Side-chain recognition between a minibinder and Slr1913

Target, the Slr1913 protein from Synechococcales: MSSPKSKAITVRPTPPLSPRLAAEEKFKQEKLHDTELLLQDMFIREEATVKLIFDSLYDIGAINIINKKFPFPPLNRFLKSIVGVPKPIAKILLFRWFVANCPSLLTNWLHSKVRFK

Starting binder, 74 residues: SDAELNKLIAHVKQSPRAVALFTLMVGMGMDMTEEEISRLRNSPDDSEEKKEEIAALEMFLDLLQKSQAKLQAN

A model of the two together, with the target as the first chain:
Amino acid sequence: MSSPKSKAITVRPTPPLSPRLAAEEKFKQEKLHDTELLLQDMFIREEATVKLIFDSLYDIGAINIINKKFPFPPLNRFLKSIVGVPKPIAKILLFRWFVANCPSLLTNWLHSKVRFK
Amino acid sequence: SDAELNKLIAHVKQSPRAVALFTLMVGMGMDMTEEEISRLRNSPDDSEEKKEEIAALEMFLDLLQKSQAKLQAN
Repeated sequence: MSSPKSKAITVRPTPPLSPRLAAEEKFKQEKLHDTELLLQDMFIREEATVKLIFDSLYDIGAINIINKKFPFPPLNRFLKSIVGVPKPIAKILLFRWFVANCPSLLTNWLHSKVRFK
Repeated sequence: SDAELNKLIAHVKQSPRAVALFTLMVGMGMDMTEEEISRLRNSPDDSEEKKEEIAALEMFLDLLQKSQAKLQAN
């Protein structure tokens, strides 16, 4: 803590690794996981709506546009794994991937935009 | 394609949970699409592939922006 009384306020220090701050971070990570589980449950309860949204975007061609360069690394890895699969089966697999992964992506996004801003 | 989007929005608006989920998905989608477009535009690459990527992302962003506007209307 050099010169903490004069200019320390304007510098954001690296968070200390004290036992209290480590415990607080662990608690926050546990709540992030709980949020993800709640979103997963919402996707299951609203499956008909989620499928309607997916089918509509697929039919409009939005997913085909994104397939070339989507900024979701997990999606890009999945798309590479189903190259060569017949198109009707690929749509079903993509929907299953969407349902499985979207709650996690939303949880991470919410914490990057809402809780840590 | 506006007609199909209007049908989707009308169906979503019948359920408050569906509105909440769609709103979250659109918000995340817009943020990530805007970030990817900005990343590509700041890249020193000037290839035709980059231009095609930006054009496709701009079409998707427009779809998301229209979806958000329709969800927030009435």

The site is largely helical. It offers nonpolar side chains, among them M42, F43, I53, L106 and W109, a loop bearing F70, P71 and F72, and polar or charged groups at R45, E46, T49, S56, K69 and K113. The starting binder meets it mainly through helix 2, with further contacts from helices 1 and 3.

Structures and binding changes alike are computed for each variant, not measured. Each design is built on and compared with the template, the best design so far, which at first is the starting binder. Substitutions are always in the binder.

1. G27W replaces a helix 2 glycine that only grazes target W109. If it is introduced, the predicted verdict for binding is no change, and the template stays. The new indole rests against W109, while binder M25 loses its contact with target C102, so gain and loss may cancel.

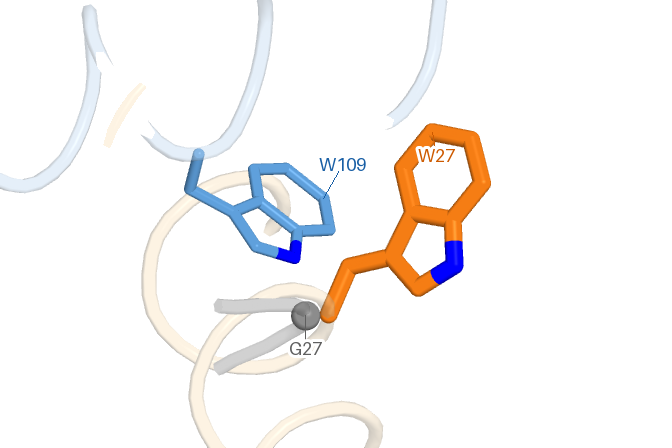
G27W beside target W109, with the old side chain in gray, the new one in orange and target residues in blue. In every panel, a dashed line is a polar contact in that particular model; the text follows the consensus of the predictions, so the two can differ.

2. L57V shortens a helix 3 leucine that brushes target K69. This variant is predicted to bind about as tightly as the template and is not kept. The valine lies against K69, a contact that apparently adds little.

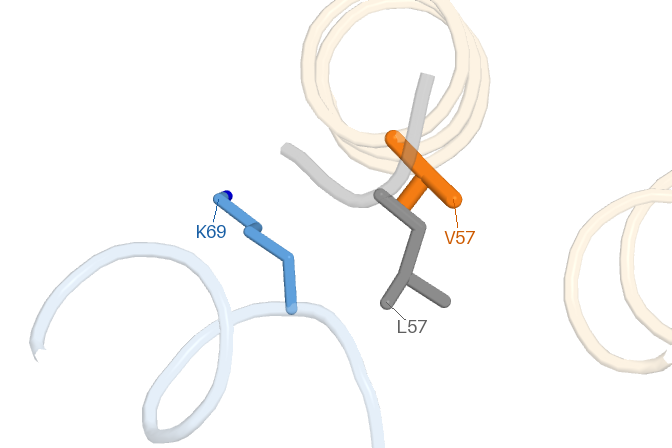
L57V beside target K69.

3. L63I alters a helix 3 residue with no persistent target contact. Modeling suggests that the binder retains its affinity, and the template stands. The isoleucine also lacks a regular partner, which probably explains the tolerance, although binder L57 picks up target F70.

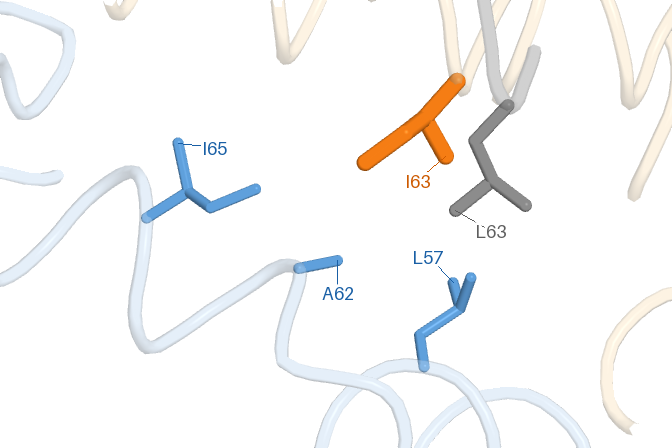
L63I with target L57, A62 and I65.

4. L21K puts a charge on helix 2, where leucine sits against target M42, F43 and E46. In silico, it should lower affinity sharply, and it is discarded. No reliable binding arrangement emerges. The likely cost is burying a charge beside M42 and F43, which the nearby E46 seems unable to offset.

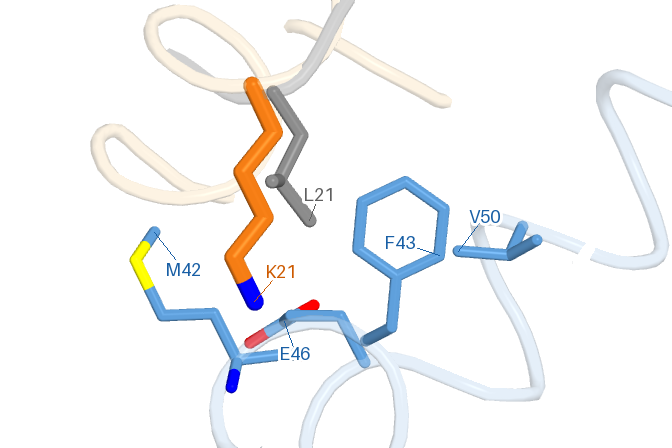
L21K, laid onto the template's pose, with target M42, F43, E46 and V50.

5. L21V, L24A and E53D shorten three side chains. Binder L21 contacts target M42, F43 and E46; L24 skims target L39, L106, W109 and L110; and E53, in helix 3, leans on target K69. Predicted target engagement is reduced, so the template stays. The complex cannot be placed with confidence. Lost nonpolar bulk on helix 2 is a plausible cause, but this design does not separate the substitutions.

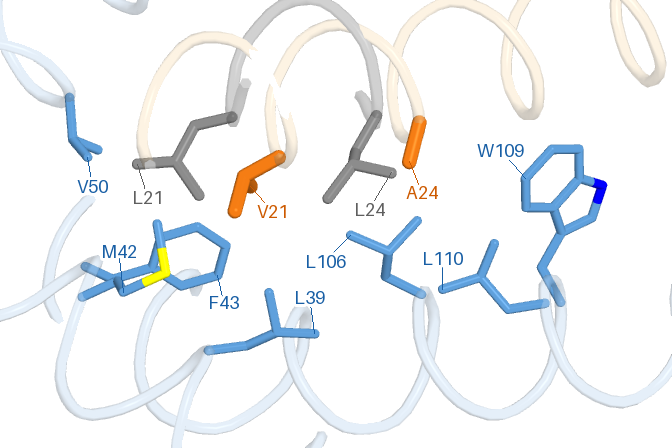
L21V and L24A with target L39, M42, F43, V50, L106, W109 and L110.

6. I37L in helix 2, P44D in a loop and E49D in helix 3 come together. Of the old residues, only E49 reaches the target, lightly, at K69. The model suggests that recognition is unaffected, and the set is not kept. None of the new residues holds a lasting contact, consistent with peripheral roles, though binder E36 now meets target F70.

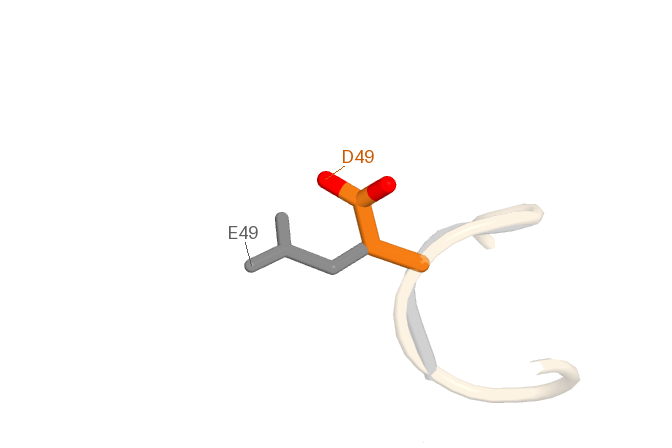
E49D, with the old binder laid onto the new pose and no target residue near enough to draw.

7. M28I changes a helix 2 methionine lying against target L105, L106 and W109. If it is introduced, the expected verdict is severe impairment, and the template stands. The bound geometry becomes uncertain. Isoleucine is also nonpolar, but it branches near the backbone and may be unable to follow methionine's long, flexible path.

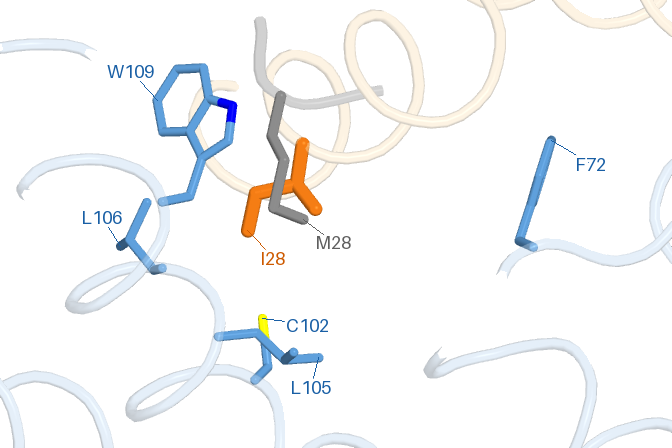
M28I with target F72, C102, L105, L106 and W109.

8. R17Y, G27F and M28Y add aromatic rings to helix 2. Binder R17 forms a salt bridge with target E46 near the like-charged R45, G27 grazes target W109, and M28 covers target L105, L106 and W109. The variant is predicted to bind less tightly than the template and is dropped. With no dependable structure, the lost salt bridge and crowding around W109 are only possible explanations.

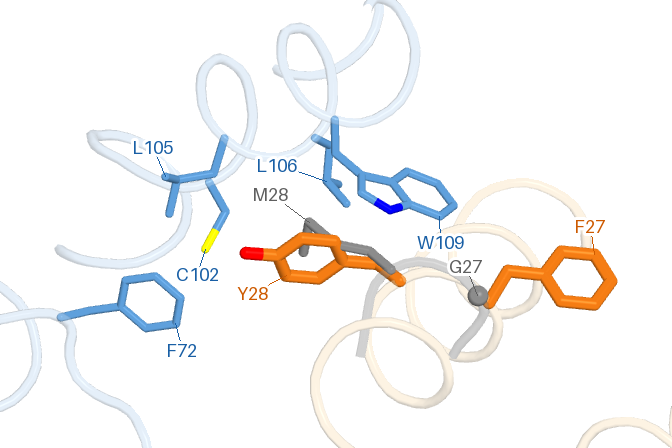
M28Y and G27F with target F72, C102, L105, L106 and W109.

9. E53D, now alone, shortens the glutamate that leans on target K69. Modeling suggests that the binder gains affinity, and this design becomes the template. The aspartate keeps the contact and adds a salt bridge to K69, probably because the shorter chain positions its carboxylate better. Binder H11 also gains packing and a hydrogen bond with target T49, and binder R17 settles against target R45. The loss in design 5 therefore seems to arise from L21V, L24A or both.

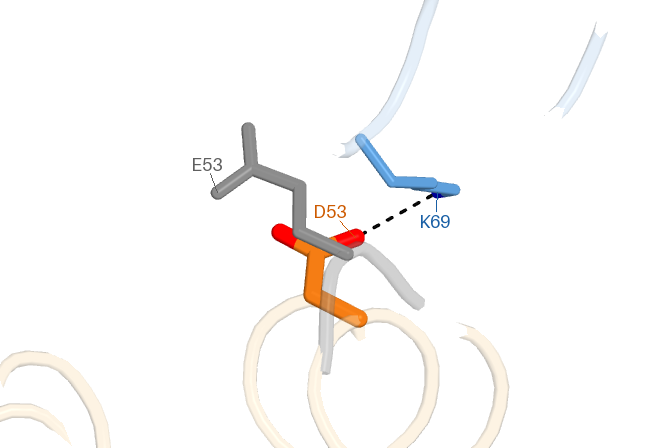
E53D beside target K69.

10. A18N enlarges a helix 2 alanine that sits against target E46 and T49. In silico, it should lower affinity greatly, and alanine stays. The model finds no convincing placement for the binder. The helices probably approach too closely here to accommodate an amide.

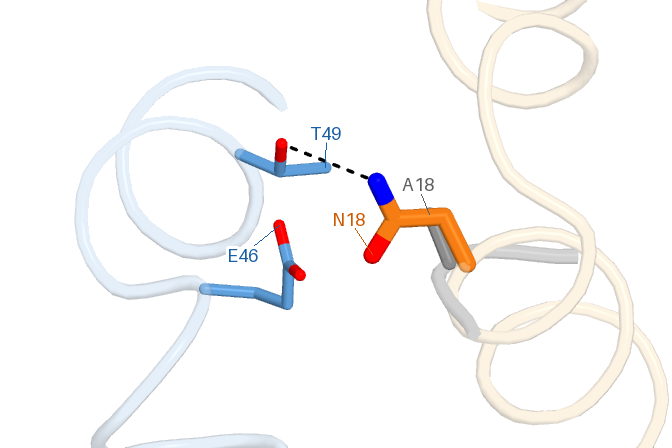
A18N with target E46 and T49.

11. L8N in helix 1 accompanies A56L and L57I in helix 3. Binder L8 contacts target L52 and I53, A56 brushes target I65 and K69, and L57 rests on K69. Predicted target engagement improves, and all three enter the template. N8 keeps I53 and hydrogen-bonds to target S56, L56 lies against I65, and I57 keeps K69. Elsewhere, binder E4 gains a hydrogen bond to S56 and F22 reaches target V50, while binder L21 and L24 release target E46 and L106, respectively. Both polar pairing and fuller packing may help, but no one substitution can be credited.

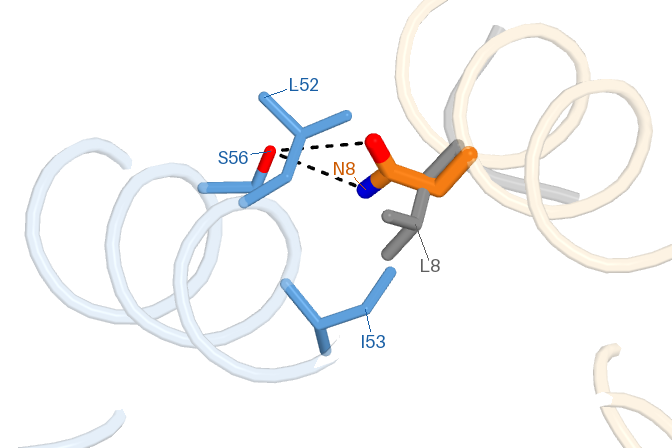
L8N with target L52, I53 and S56.

12. E4I replaces the helix 1 glutamate that touches and hydrogen-bonds to target S56. The model suggests that it enhances recognition, and it is carried forward. The isoleucine gives up the hydrogen bond and only skims target S56 and I60, so the contacts do not explain the gain. Removing a charge near nonpolar surface may contribute.

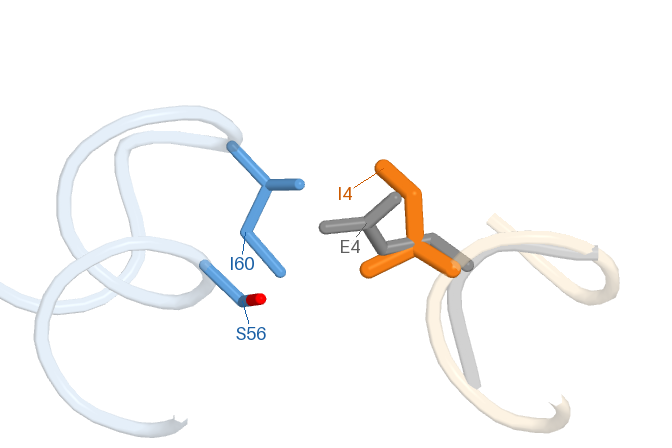
E4I with target S56 and I60.

13. F22E exchanges a helix 2 ring, seated on target V50 and I53, for an acid. If it is introduced, the predicted verdict is a large impairment, so phenylalanine stays. No trustworthy complex results. A carboxylate would presumably shed water here without finding a polar partner.

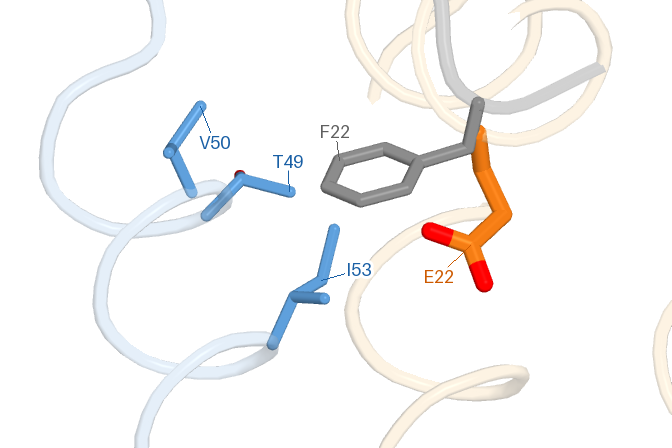
F22E with target T49, V50 and I53.

14. S67T adds a methyl group to a helix 3 serine with no sustained target contact. The variant is expected to bind about as tightly as the template and is not kept. The threonine likewise stays clear. Binder L56 gains target K69 as I57 loses target F70, apparently an even trade.

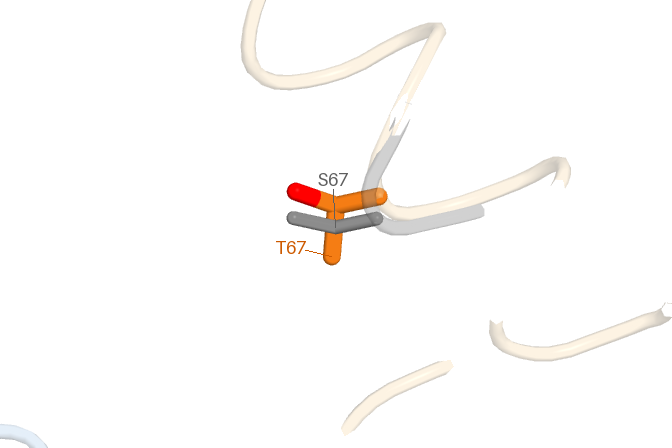
S67T, with no target residue near enough to draw.

15. A18T places a branched side chain where alanine now contacts target E46. Modeling suggests that the binder loses much affinity, and the template stands. The threonine touches target E46 and T49 and even hydrogen-bonds to E46, but binder H11 loses its packing against T49, and binder R17 its packing against E46. As with asparagine, extra bulk seems to disturb a close fit, and a new hydrogen bond does not repay the cost.

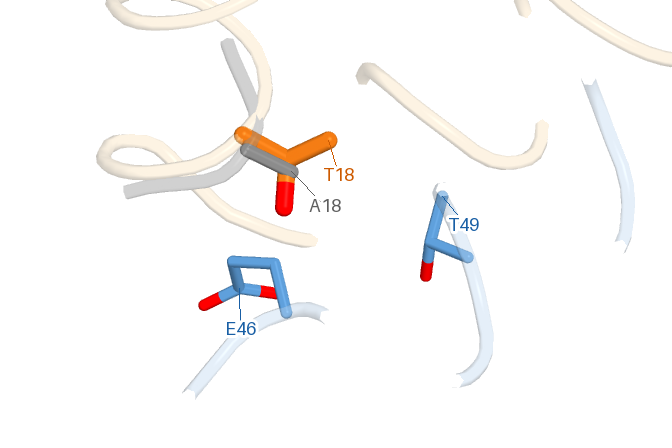
A18T with target E46 and T49.

16. L24I, E36I and D53E span helices 2 and 3. Binder L24 contacts target L110, E36 lies on target F70 and P71, and D53 pairs with target K69. Predicted target engagement is strongly reduced, and the set is dropped. I24 adds target L106 and W109, I36 keeps both loop contacts, and E53 touches K69 without a salt bridge. Losing that bridge probably contributes, given design 9, but either isoleucine may share the blame.

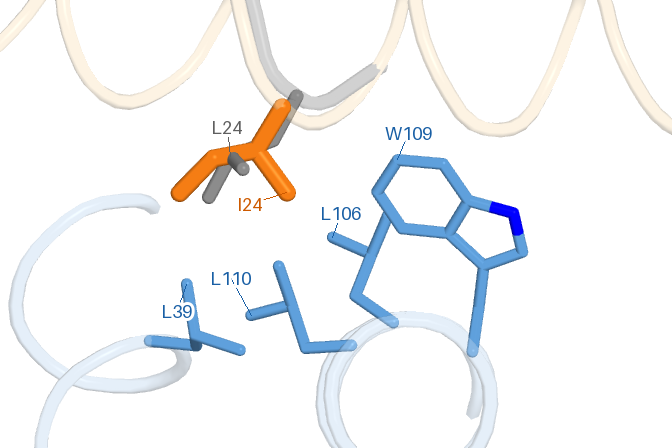
L24I with target L39, L106, W109 and L110.

17. R17D, L21K and L24F run along one face of helix 2. Binder R17 contacts target M42 and R45 and bridges to E46, L21 covers target M42 and F43, and L24 meets target L110. The model suggests that recognition is greatly hindered, and the template stays. The binding mode is unresolved. L21K was damaging alone, and an aspartate facing E46 may add repulsion.

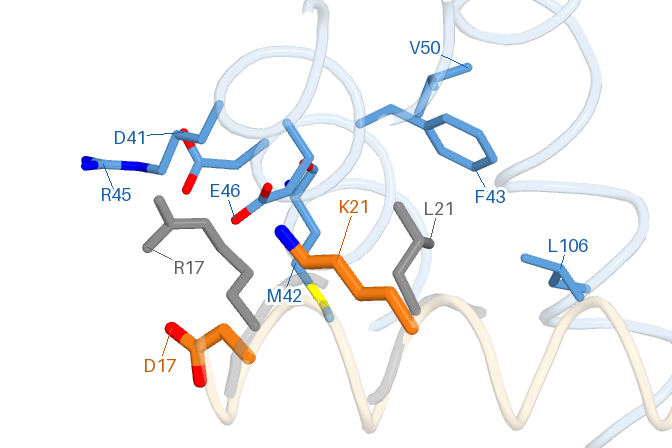
L21K and R17D, laid onto the template's pose, with target residues including M42, F43, R45 and E46.

18. R17E, A18Q and F22G alter the arginine paired with target E46, the alanine beside that same glutamate, and the ring on target V50 and I53. If they are introduced, the expected verdict is severe impairment, and none is kept. The model cannot seat the binder reliably. Charge repulsion, crowding and lost nonpolar packing are all plausible, but cannot be told apart.

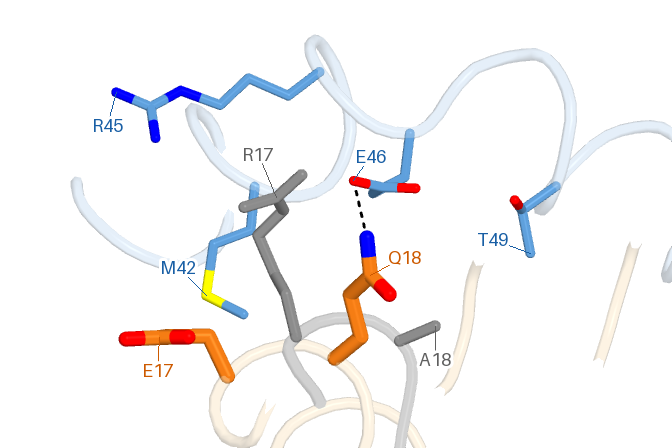
R17E and A18Q with target M42, R45, E46 and T49.

The best overall is design 12, which carries E4I, L8N, E53D, A56L and L57I. It is predicted to bind far better than the starting binder, and its interface is modeled with confidence.

Final sequence: SDAILNKNIAHVKQSPRAVALFTLMVGMGMDMTEEEISRLRNSPDDSEEKKEDIALIEMFLDLLQKSQAKLQAN

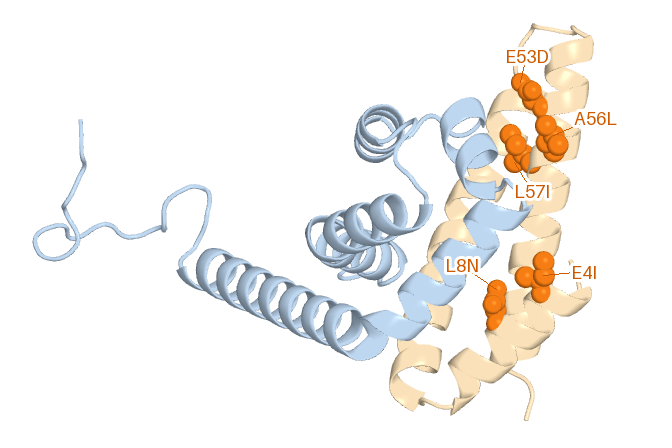
The final complex, with the target in pale blue, the binder in pale orange and side chains that differ from the start as orange spheres.

For this target, the predictions favor a nonpolar face on binder helix 2: L21 against target M42 and F43, F22 against target V50 and I53, and a flexible M28 against target L105, L106 and W109. Binder L24 and M25 complete that face, though neither is varied alone. Position 18 does best as a small alanine.

Around this core, the favored design pairs binder R17 with target E46, D31 with target K113, and D53 with target K69. Only the last is tested in isolation, and there aspartate is preferred to glutamate. The predictions also favor isoleucine at binder position 4 and, as a group, N8, L56 and I57. They disfavor charge at binder positions 21 and 22, added bulk at 18 and isoleucine at 28, while the substitutions tried away from the interface make little difference.